The target is a protein from Companilactobacillus that contains a HicB-like antitoxin domain. The site on it is an exposed strand edge, bordered by a helix and a tyrosine-rich loop.

Target sequence: MKAVYPIIMRNCKRNYYPYFIDIPDFDISLHAEDPYSGMQAARHRIVDEIDMLAENGKNIPRSNYIIPTSYQADIITLVDVDTNEFYNEKFEHENERHLSYN

The starting binder is a 67-residue minibinder: SDTQRLFEAAAEKAEELGLPRYKGFWFKLDGDDFVVNANGREYRFRLAERSPEAVEAALEEVARRLQ

A model of the two together, with the target as the first chain:
Amino acid sequence: MKAVYPIIMRNCKRNYYPYFIDIPDFDISLHAEDPYSGMQAARHRIVDEIDMLAENGKNIPRSNYIIPTSYQADIITLVDVDTNEFYNEKFEHENERHLSYN
Amino acid sequence: SDTQRLFEAAAEKAEELGLPRYKGFWFKLDGDDFVVNANGREYRFRLAERSPEAVEAALEEVARRLQ
Repeated sequence: MKAVYPIIMRNCKRNYYPYFIDIPDFDISLHAEDPYSGMQAARHRIVDEIDMLAENGKNIPRSNYIIPTSYQADIITLVDVDTNEFYNEKFEHENERHLSYN
Repeated sequence: SDTQRLFEAAAEKAEELGLPRYKGFWFKLDGDDFVVNANGREYRFRLAERSPEAVEAALEEVARRLQ
């Protein structure tokens, strides 16, 4: 499954993991050290949540391309996810897909 | 899904408790349940009401169980 969702990041400046990341389509919040690791964590958390929803026969939120304007945030961005080919990006040079669902 | 006020309170309380330092720390709402993941463990709390006090109490309990 391929989808796109907005995430909202705020720098709280008072902690070791200063970025709060909200994923409003799933009602999930995360914390991260920096925006890069926050985006990576959000993508992984979304994939895990989609897999859990599917396993439990629950509705999966459709892609959402709308940037929320009601949030106070330092960064609002879209993240793309693919539940069929998601691997740790650390090995992307050697990424030979075992399944070709694209 | 407008859970912004609850998550603002939850985030502030989690910060006070030092919970973000645990690997895999996240929280979510699942209907009437507040779910917290920390250090490879998942904690689930049924909320009698969707209030800042309820999510704060849940996070305090998570912190106590992780000590």

The binder's first strand pairs with the target's backbone at D27 and S29, and its first helix and the following loop lie alongside. Every structure and outcome here is computed, so even the plausible effects remain unmeasured predictions. Each mutant carries one substitution in the binder and is compared with the parent, the best design so far.

What does K28W do to the first strand? The binder's K28 rests against the target's I28 and forms a salt bridge with E49, though it also lies near the positive R45.

Prediction: The modelled interface deteriorates sharply, and no reliable bound pose emerges. Tryptophan probably costs the charge pairing while adding bulk that is hard to fit.

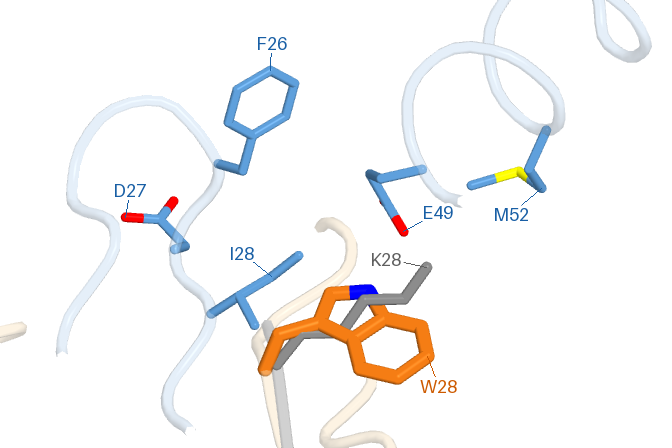
K28W laid onto the parent's pose near target I28, E49 and M52, with the old side chain gray, the new one orange and target residues blue. The close-ups each come from a single predicted structure, whose polar contacts are dashed; a bond that most other predictions lack is treated as absent in the text.

How does E15Q fare in the first helix? The binder's E15 packs against the target's N15.

Prediction: The mutant comes out far ahead in the prediction and becomes the parent. Q15 contacts the target's R14 and H31, its side chain hydrogen-bonds to the backbone of Y16 and Y17, and its own backbone bonds to Y16. Unlike a carboxylate, an amide can donate hydrogen bonds, which likely suits this loop.

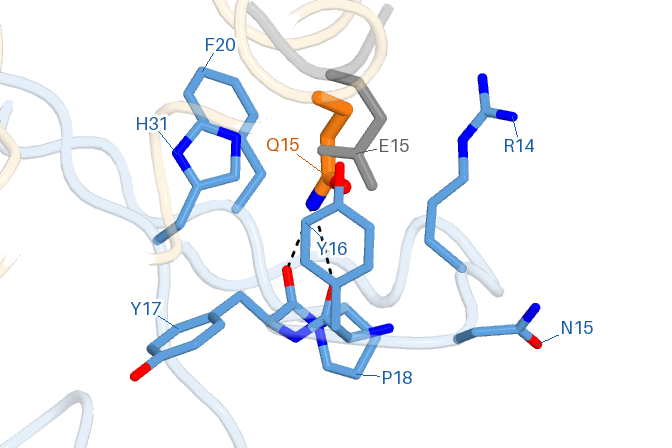
E15Q among target R14, N15, Y16, Y17 and H31.

What about R21M, in the binder's loop? R21 leans on the target's Y16.

Prediction: The effect is strongly negative, leaving the binder's placement uncertain. Methionine is long and flexible too, so the missing piece may be arginine's charged tip, which can interact favorably with aromatic rings.

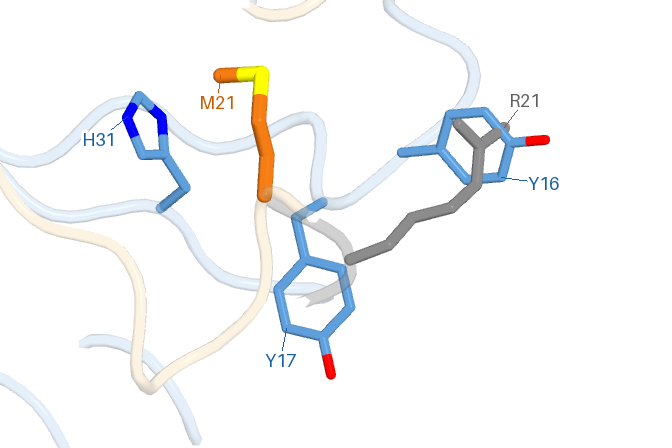
R21M near target Y16, Y17 and H31.

And R21D, which puts a short acid in place of the arginine touching target Y16?

Prediction: This mutant falls far behind. D21 still touches Y16, and the binder's E8 gains a salt bridge to target R10 and contact with F20, but Q15 loses its hydrogen bonds to the target loop. Position 21 may help keep that neighboring network aligned.

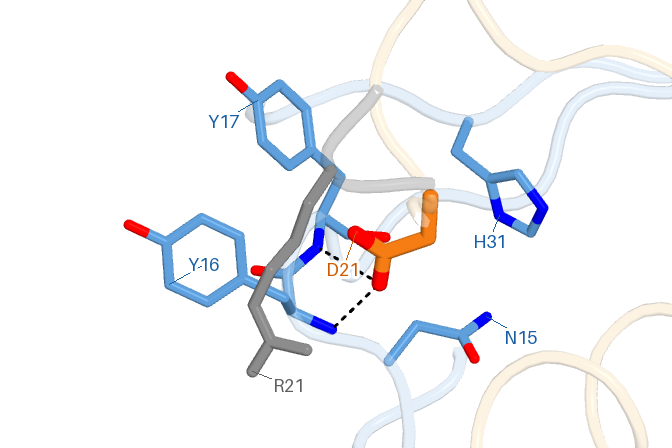
R21D beside target N15, Y16, Y17 and H31.

How does R21Y compare, offering target Y16 a ring in place of its arginine neighbor?

Prediction: The modelled interface deteriorates badly. The Y16 contact survives and binder E8 pairs with target R10, but the bond from Q15's backbone to Y16 disappears. Simply touching the target's tyrosine seems insufficient.

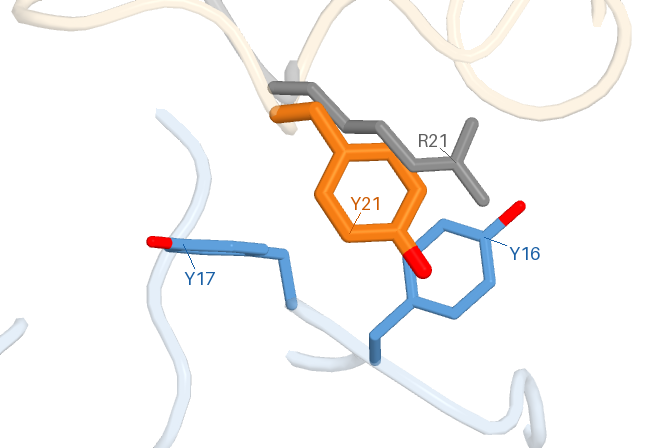
R21Y with target Y16 and Y17.

What follows from D30W, on the first strand? In this parent, the binder's D30 only grazes the target's K58.

Prediction: A large negative effect, with no dependable pose. The acid may offer useful attraction to K58 even at a distance, or a bulky hydrophobic group may be ill suited here.

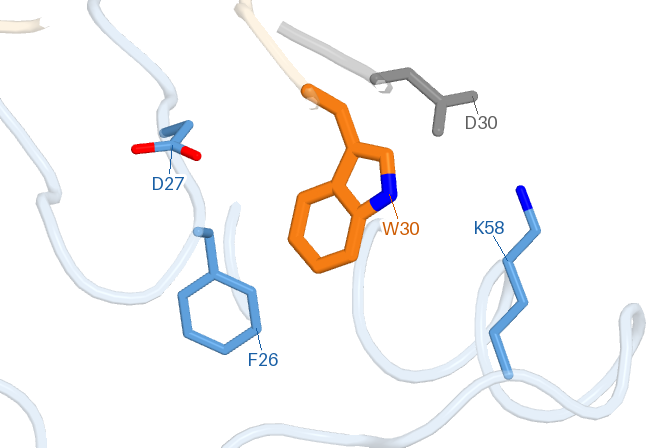
D30W laid onto the parent's pose, near target F26, D27 and K58.

What happens with T3F, near the start of the first helix? The binder's T3 just brushes the target's D27.

Prediction: The mutant lands well behind the parent. F3 packs against D27, while the distant bond from Q15's backbone to target Y16 is lost. A nonpolar ring is a poor partner for an acid and may nudge the helix aside.

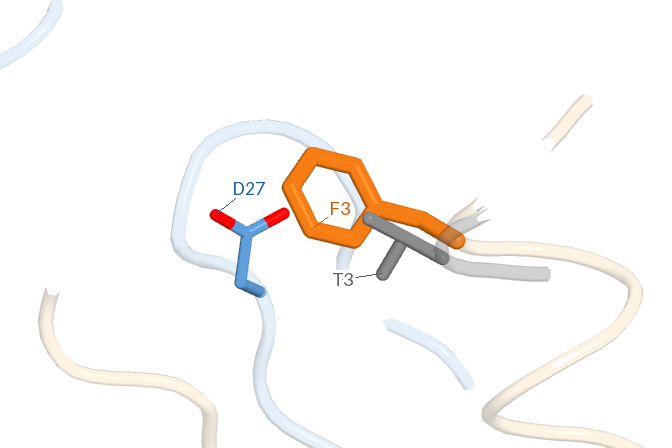
T3F next to target D27.

What if R21V swaps the arginine resting on target Y16 for a small, branched side chain?

Prediction: The predicted effect is heavily negative. V21 touches target H31 instead, and the binder gains contacts from E8 to R10 and from Y22 to Y17. However, Q15 loses H31 and its bonds to the backbone of Y16 and Y17, suggesting that the region settles less favorably without arginine.

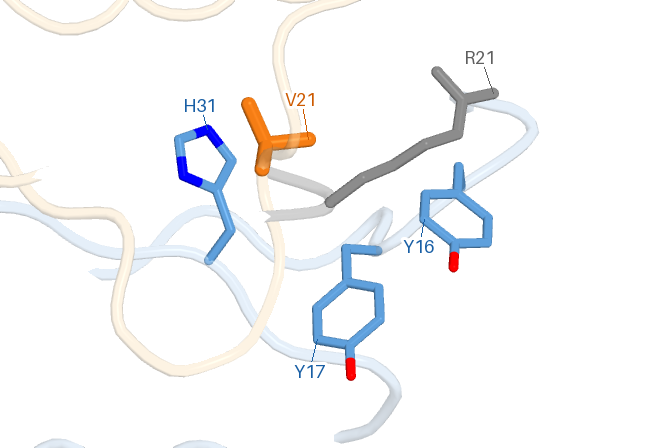
R21V near target Y16, Y17 and H31.

How does the first helix respond to E8A? In this parent, the binder's E8 makes only glancing contact with the target's R10 and F20.

Prediction: The modelled interface deteriorates greatly. A8 has no lasting target contact, and Q15 loses both its H31 contact and its backbone's bond to Y16. Loose attraction between E8 and R10 may help position the helix.

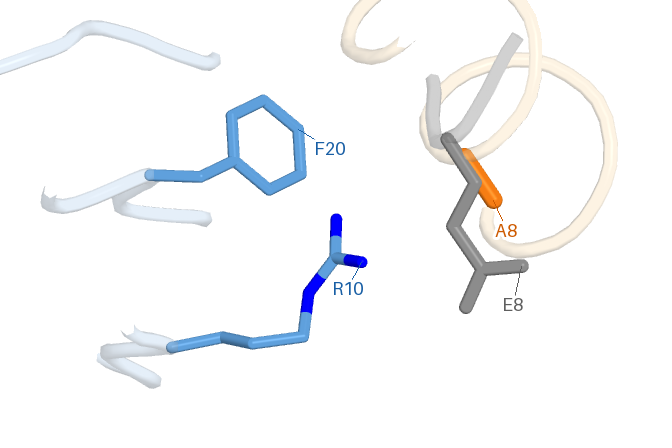
E8A opposite target R10 and F20.

What does K28N bring? A short, neutral amide replaces the lysine that packs on target I28 and pairs with E49.

Prediction: It trails by a wide margin, and the complex cannot be modelled with confidence. With both a larger and a smaller neutral residue behind, lysine's charge and reach look like the useful features.

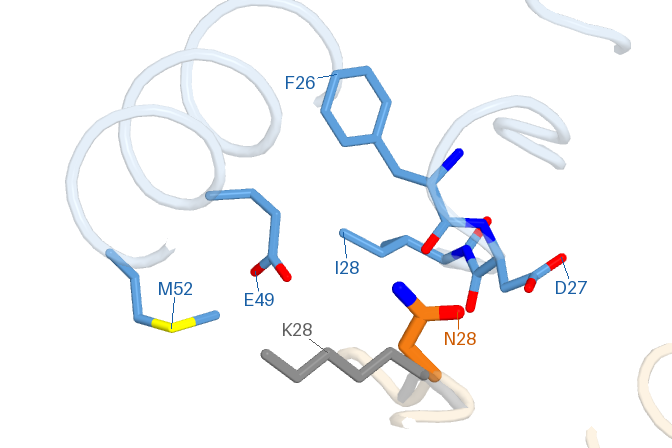
K28N laid onto the parent's pose, near target I28, E49 and M52.

How does P20F play out in the binder's loop? P20 nestles against the target's Y16, Y17 and H31.

Prediction: The effect is strongly negative, and no convincing pose is found. Proline probably both shapes the loop and fits a space too tight for phenylalanine.

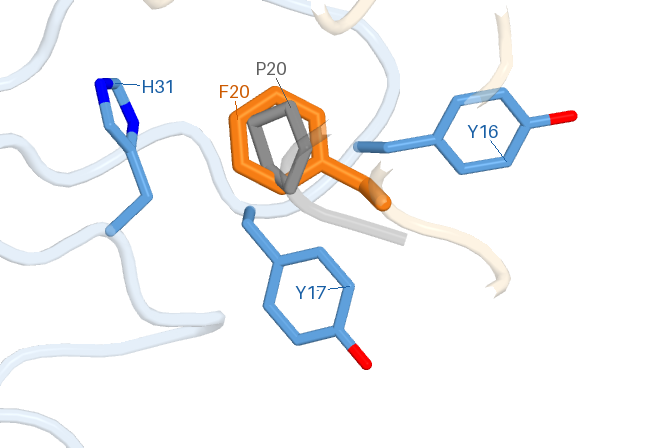
P20F among target Y16, Y17 and H31.

What about E12K, a charge reversal in the first helix? The binder's E12 forms a salt bridge with the target's R14.

Prediction: The mutant comes out far behind, with its binding position unresolved. The likely cause is that attraction to R14 becomes repulsion.

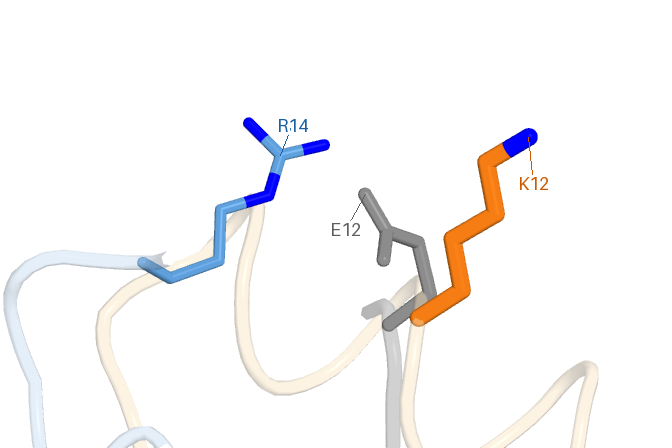
E12K beside target R14.

Where does R21Q lead, with a neutral polar side chain replacing the arginine against target Y16?

Prediction: To a steep deterioration and no trustworthy pose. Every replacement so far lacks arginine's positive, flat tip, which may explain their shared outcome.

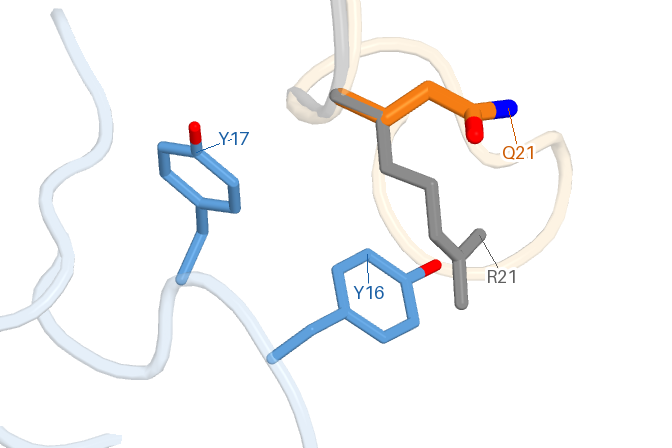
R21Q laid onto the parent's pose, near target Y16 and Y17.

What does T3Y do, putting a ring with a hydroxyl where threonine skims target D27?

Prediction: The predicted effect is large and negative, with no settled pose. Both aromatics fare poorly at this position, which points to bulk as a problem.

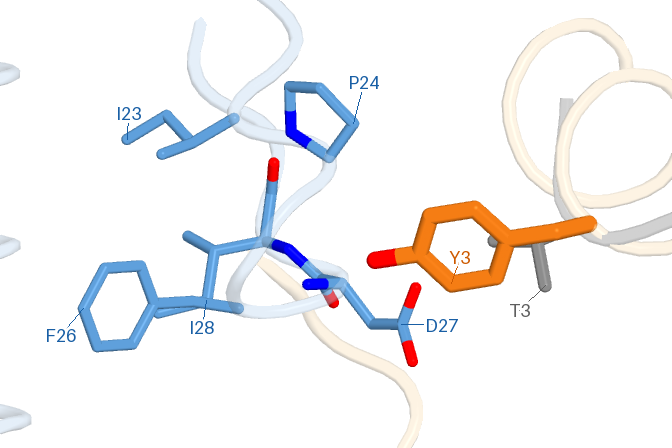
T3Y laid onto the parent's pose, near target P24, F26 and D27.

How about D30L? Leucine is close in size to the aspartate that lightly touches target K58, but it is nonpolar.

Prediction: The mutant finishes far behind. L30 makes no consistent target contact. The binder's F25 gains contact with target H31, while Q15's backbone loses its bond to Y16. Together with D30W, this suggests that charge or polarity matters here more than size.

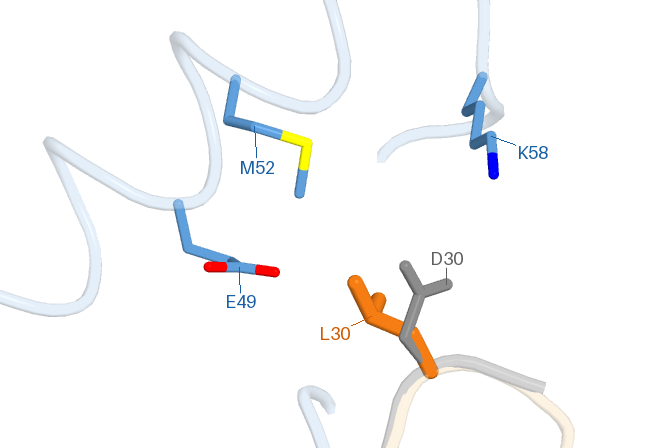
D30L near target E49, M52 and K58.

What comes of F7K, in the first helix? The binder's F7 lies against the target's D27, I28 and S29.

Prediction: The modelled interface improves, and this mutant is the new parent, carrying E15Q and F7K. K7 forms salt bridges with the target's D22 and D27. Although the phenylalanine packed here, this acidic patch appears to prefer a complementary charge.

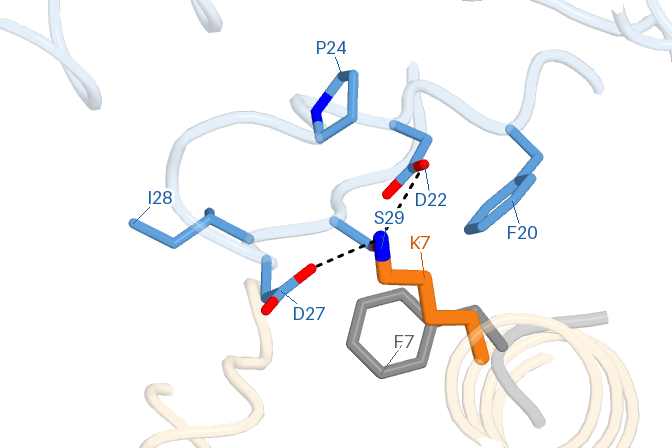
F7K with target F20, D22, D27, I28 and S29.

How does R21D behave in this new parent, where R21 still rests on target Y16?

Prediction: It comes out behind, though by less than before. D21 keeps the Y16 contact, so the contacts alone do not explain the decline.

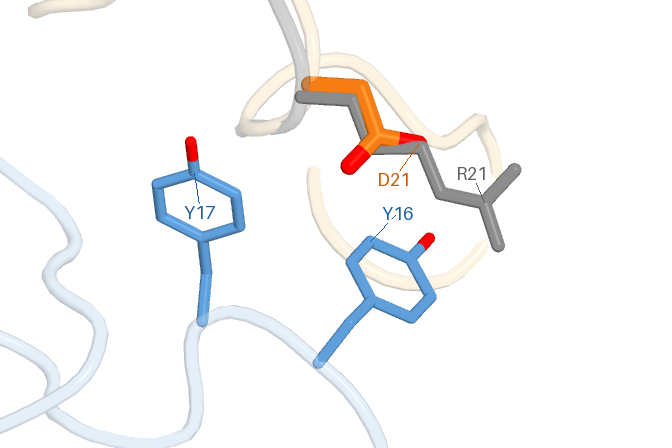
R21D beside target Y16 and Y17.

What happens with Q15Y? The binder's Q15 now touches the target's R14 and H31 and hydrogen-bonds to the backbone of Y17.

Prediction: The effect is positive, and Q15Y is carried forward. Y15 packs against the target's C12, R14, Y16, Y17 and H31. Its hydroxyl bonds to the backbone of Y17 and P18, its own backbone bonds to Y16, and binder P20 gains contact with Y16. Tyrosine seems to keep glutamine's ability to donate a hydrogen bond while filling the loop more fully.

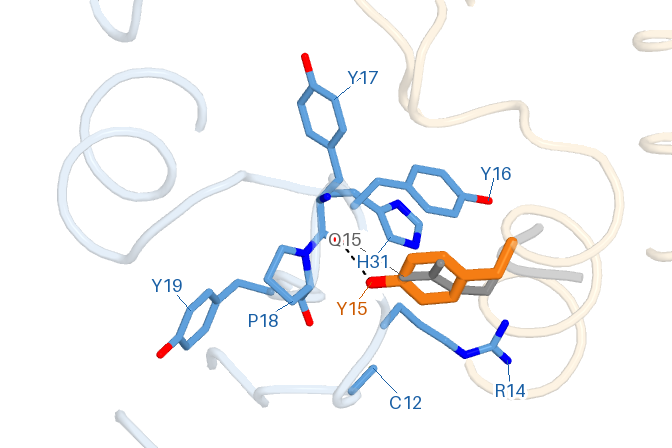
Q15Y among target C12, R14, Y16, Y17, P18 and H31.

And Y15V? Valine replaces the tyrosine that packs from target C12 across to H31 and bonds to the loop's backbone.

Prediction: The modelled interface deteriorates severely. V15 touches only the target's R14 and Y16, and new backbone bonds from binder A11 to H31 and from G18 to Y16 do not compensate. Valine presumably lacks both the reach and the polar tip this position uses.

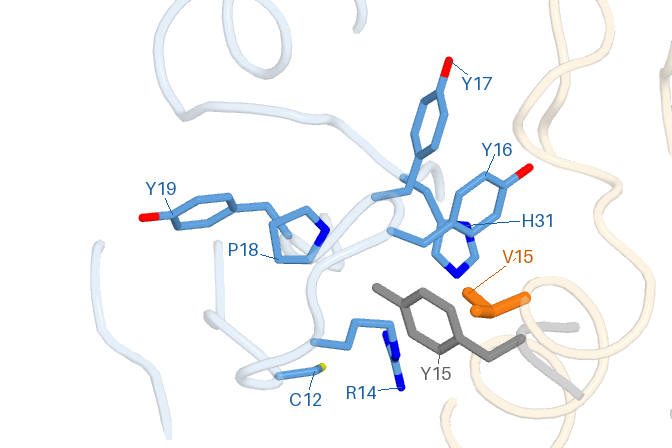
Y15V near target C12, R14, Y16, Y17, P18 and H31.

The best design overall differs from the start by F7K and E15Y, the latter reached by way of glutamine. It comes out far ahead of the start in the prediction, with a confidently modelled interface.

Final sequence: SDTQRLKEAAAEKAYELGLPRYKGFWFKLDGDDFVVNANGREYRFRLAERSPEAVEAALEEVARRLQ

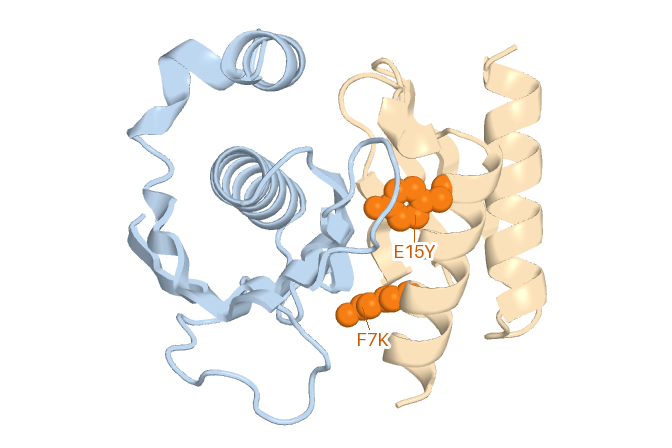
The final complex, with the target pale blue, the binder pale orange and the side chains that differ from the start as orange spheres.

For this target, the predictions favor a paired strand surrounded by matched charges. The binder's F27 and L29 make backbone bonds to the target's S29 and D27, while W26 packs on target L30 and R45, and A11 on target F20. These positions were not varied, so their side-chain preferences are untested. Lysine is favored at binder position 7, facing D22 and D27, and at 28, facing E49. Acids are favored at 12, opposite R14, and at 8 and 30, despite only light contact with R10 and K58.

At the target's tyrosine-rich loop, the predictions favor a side chain at binder position 15 that can reach and donate a hydrogen bond to the backbone, with tyrosine the best of those tried, supported by proline at 20 and arginine at 21. They disfavor aromatic bulk at 3 and 20, hydrophobic residues at 30, valine at 15, and removing or reversing the charges at 8, 12, 21 and 28.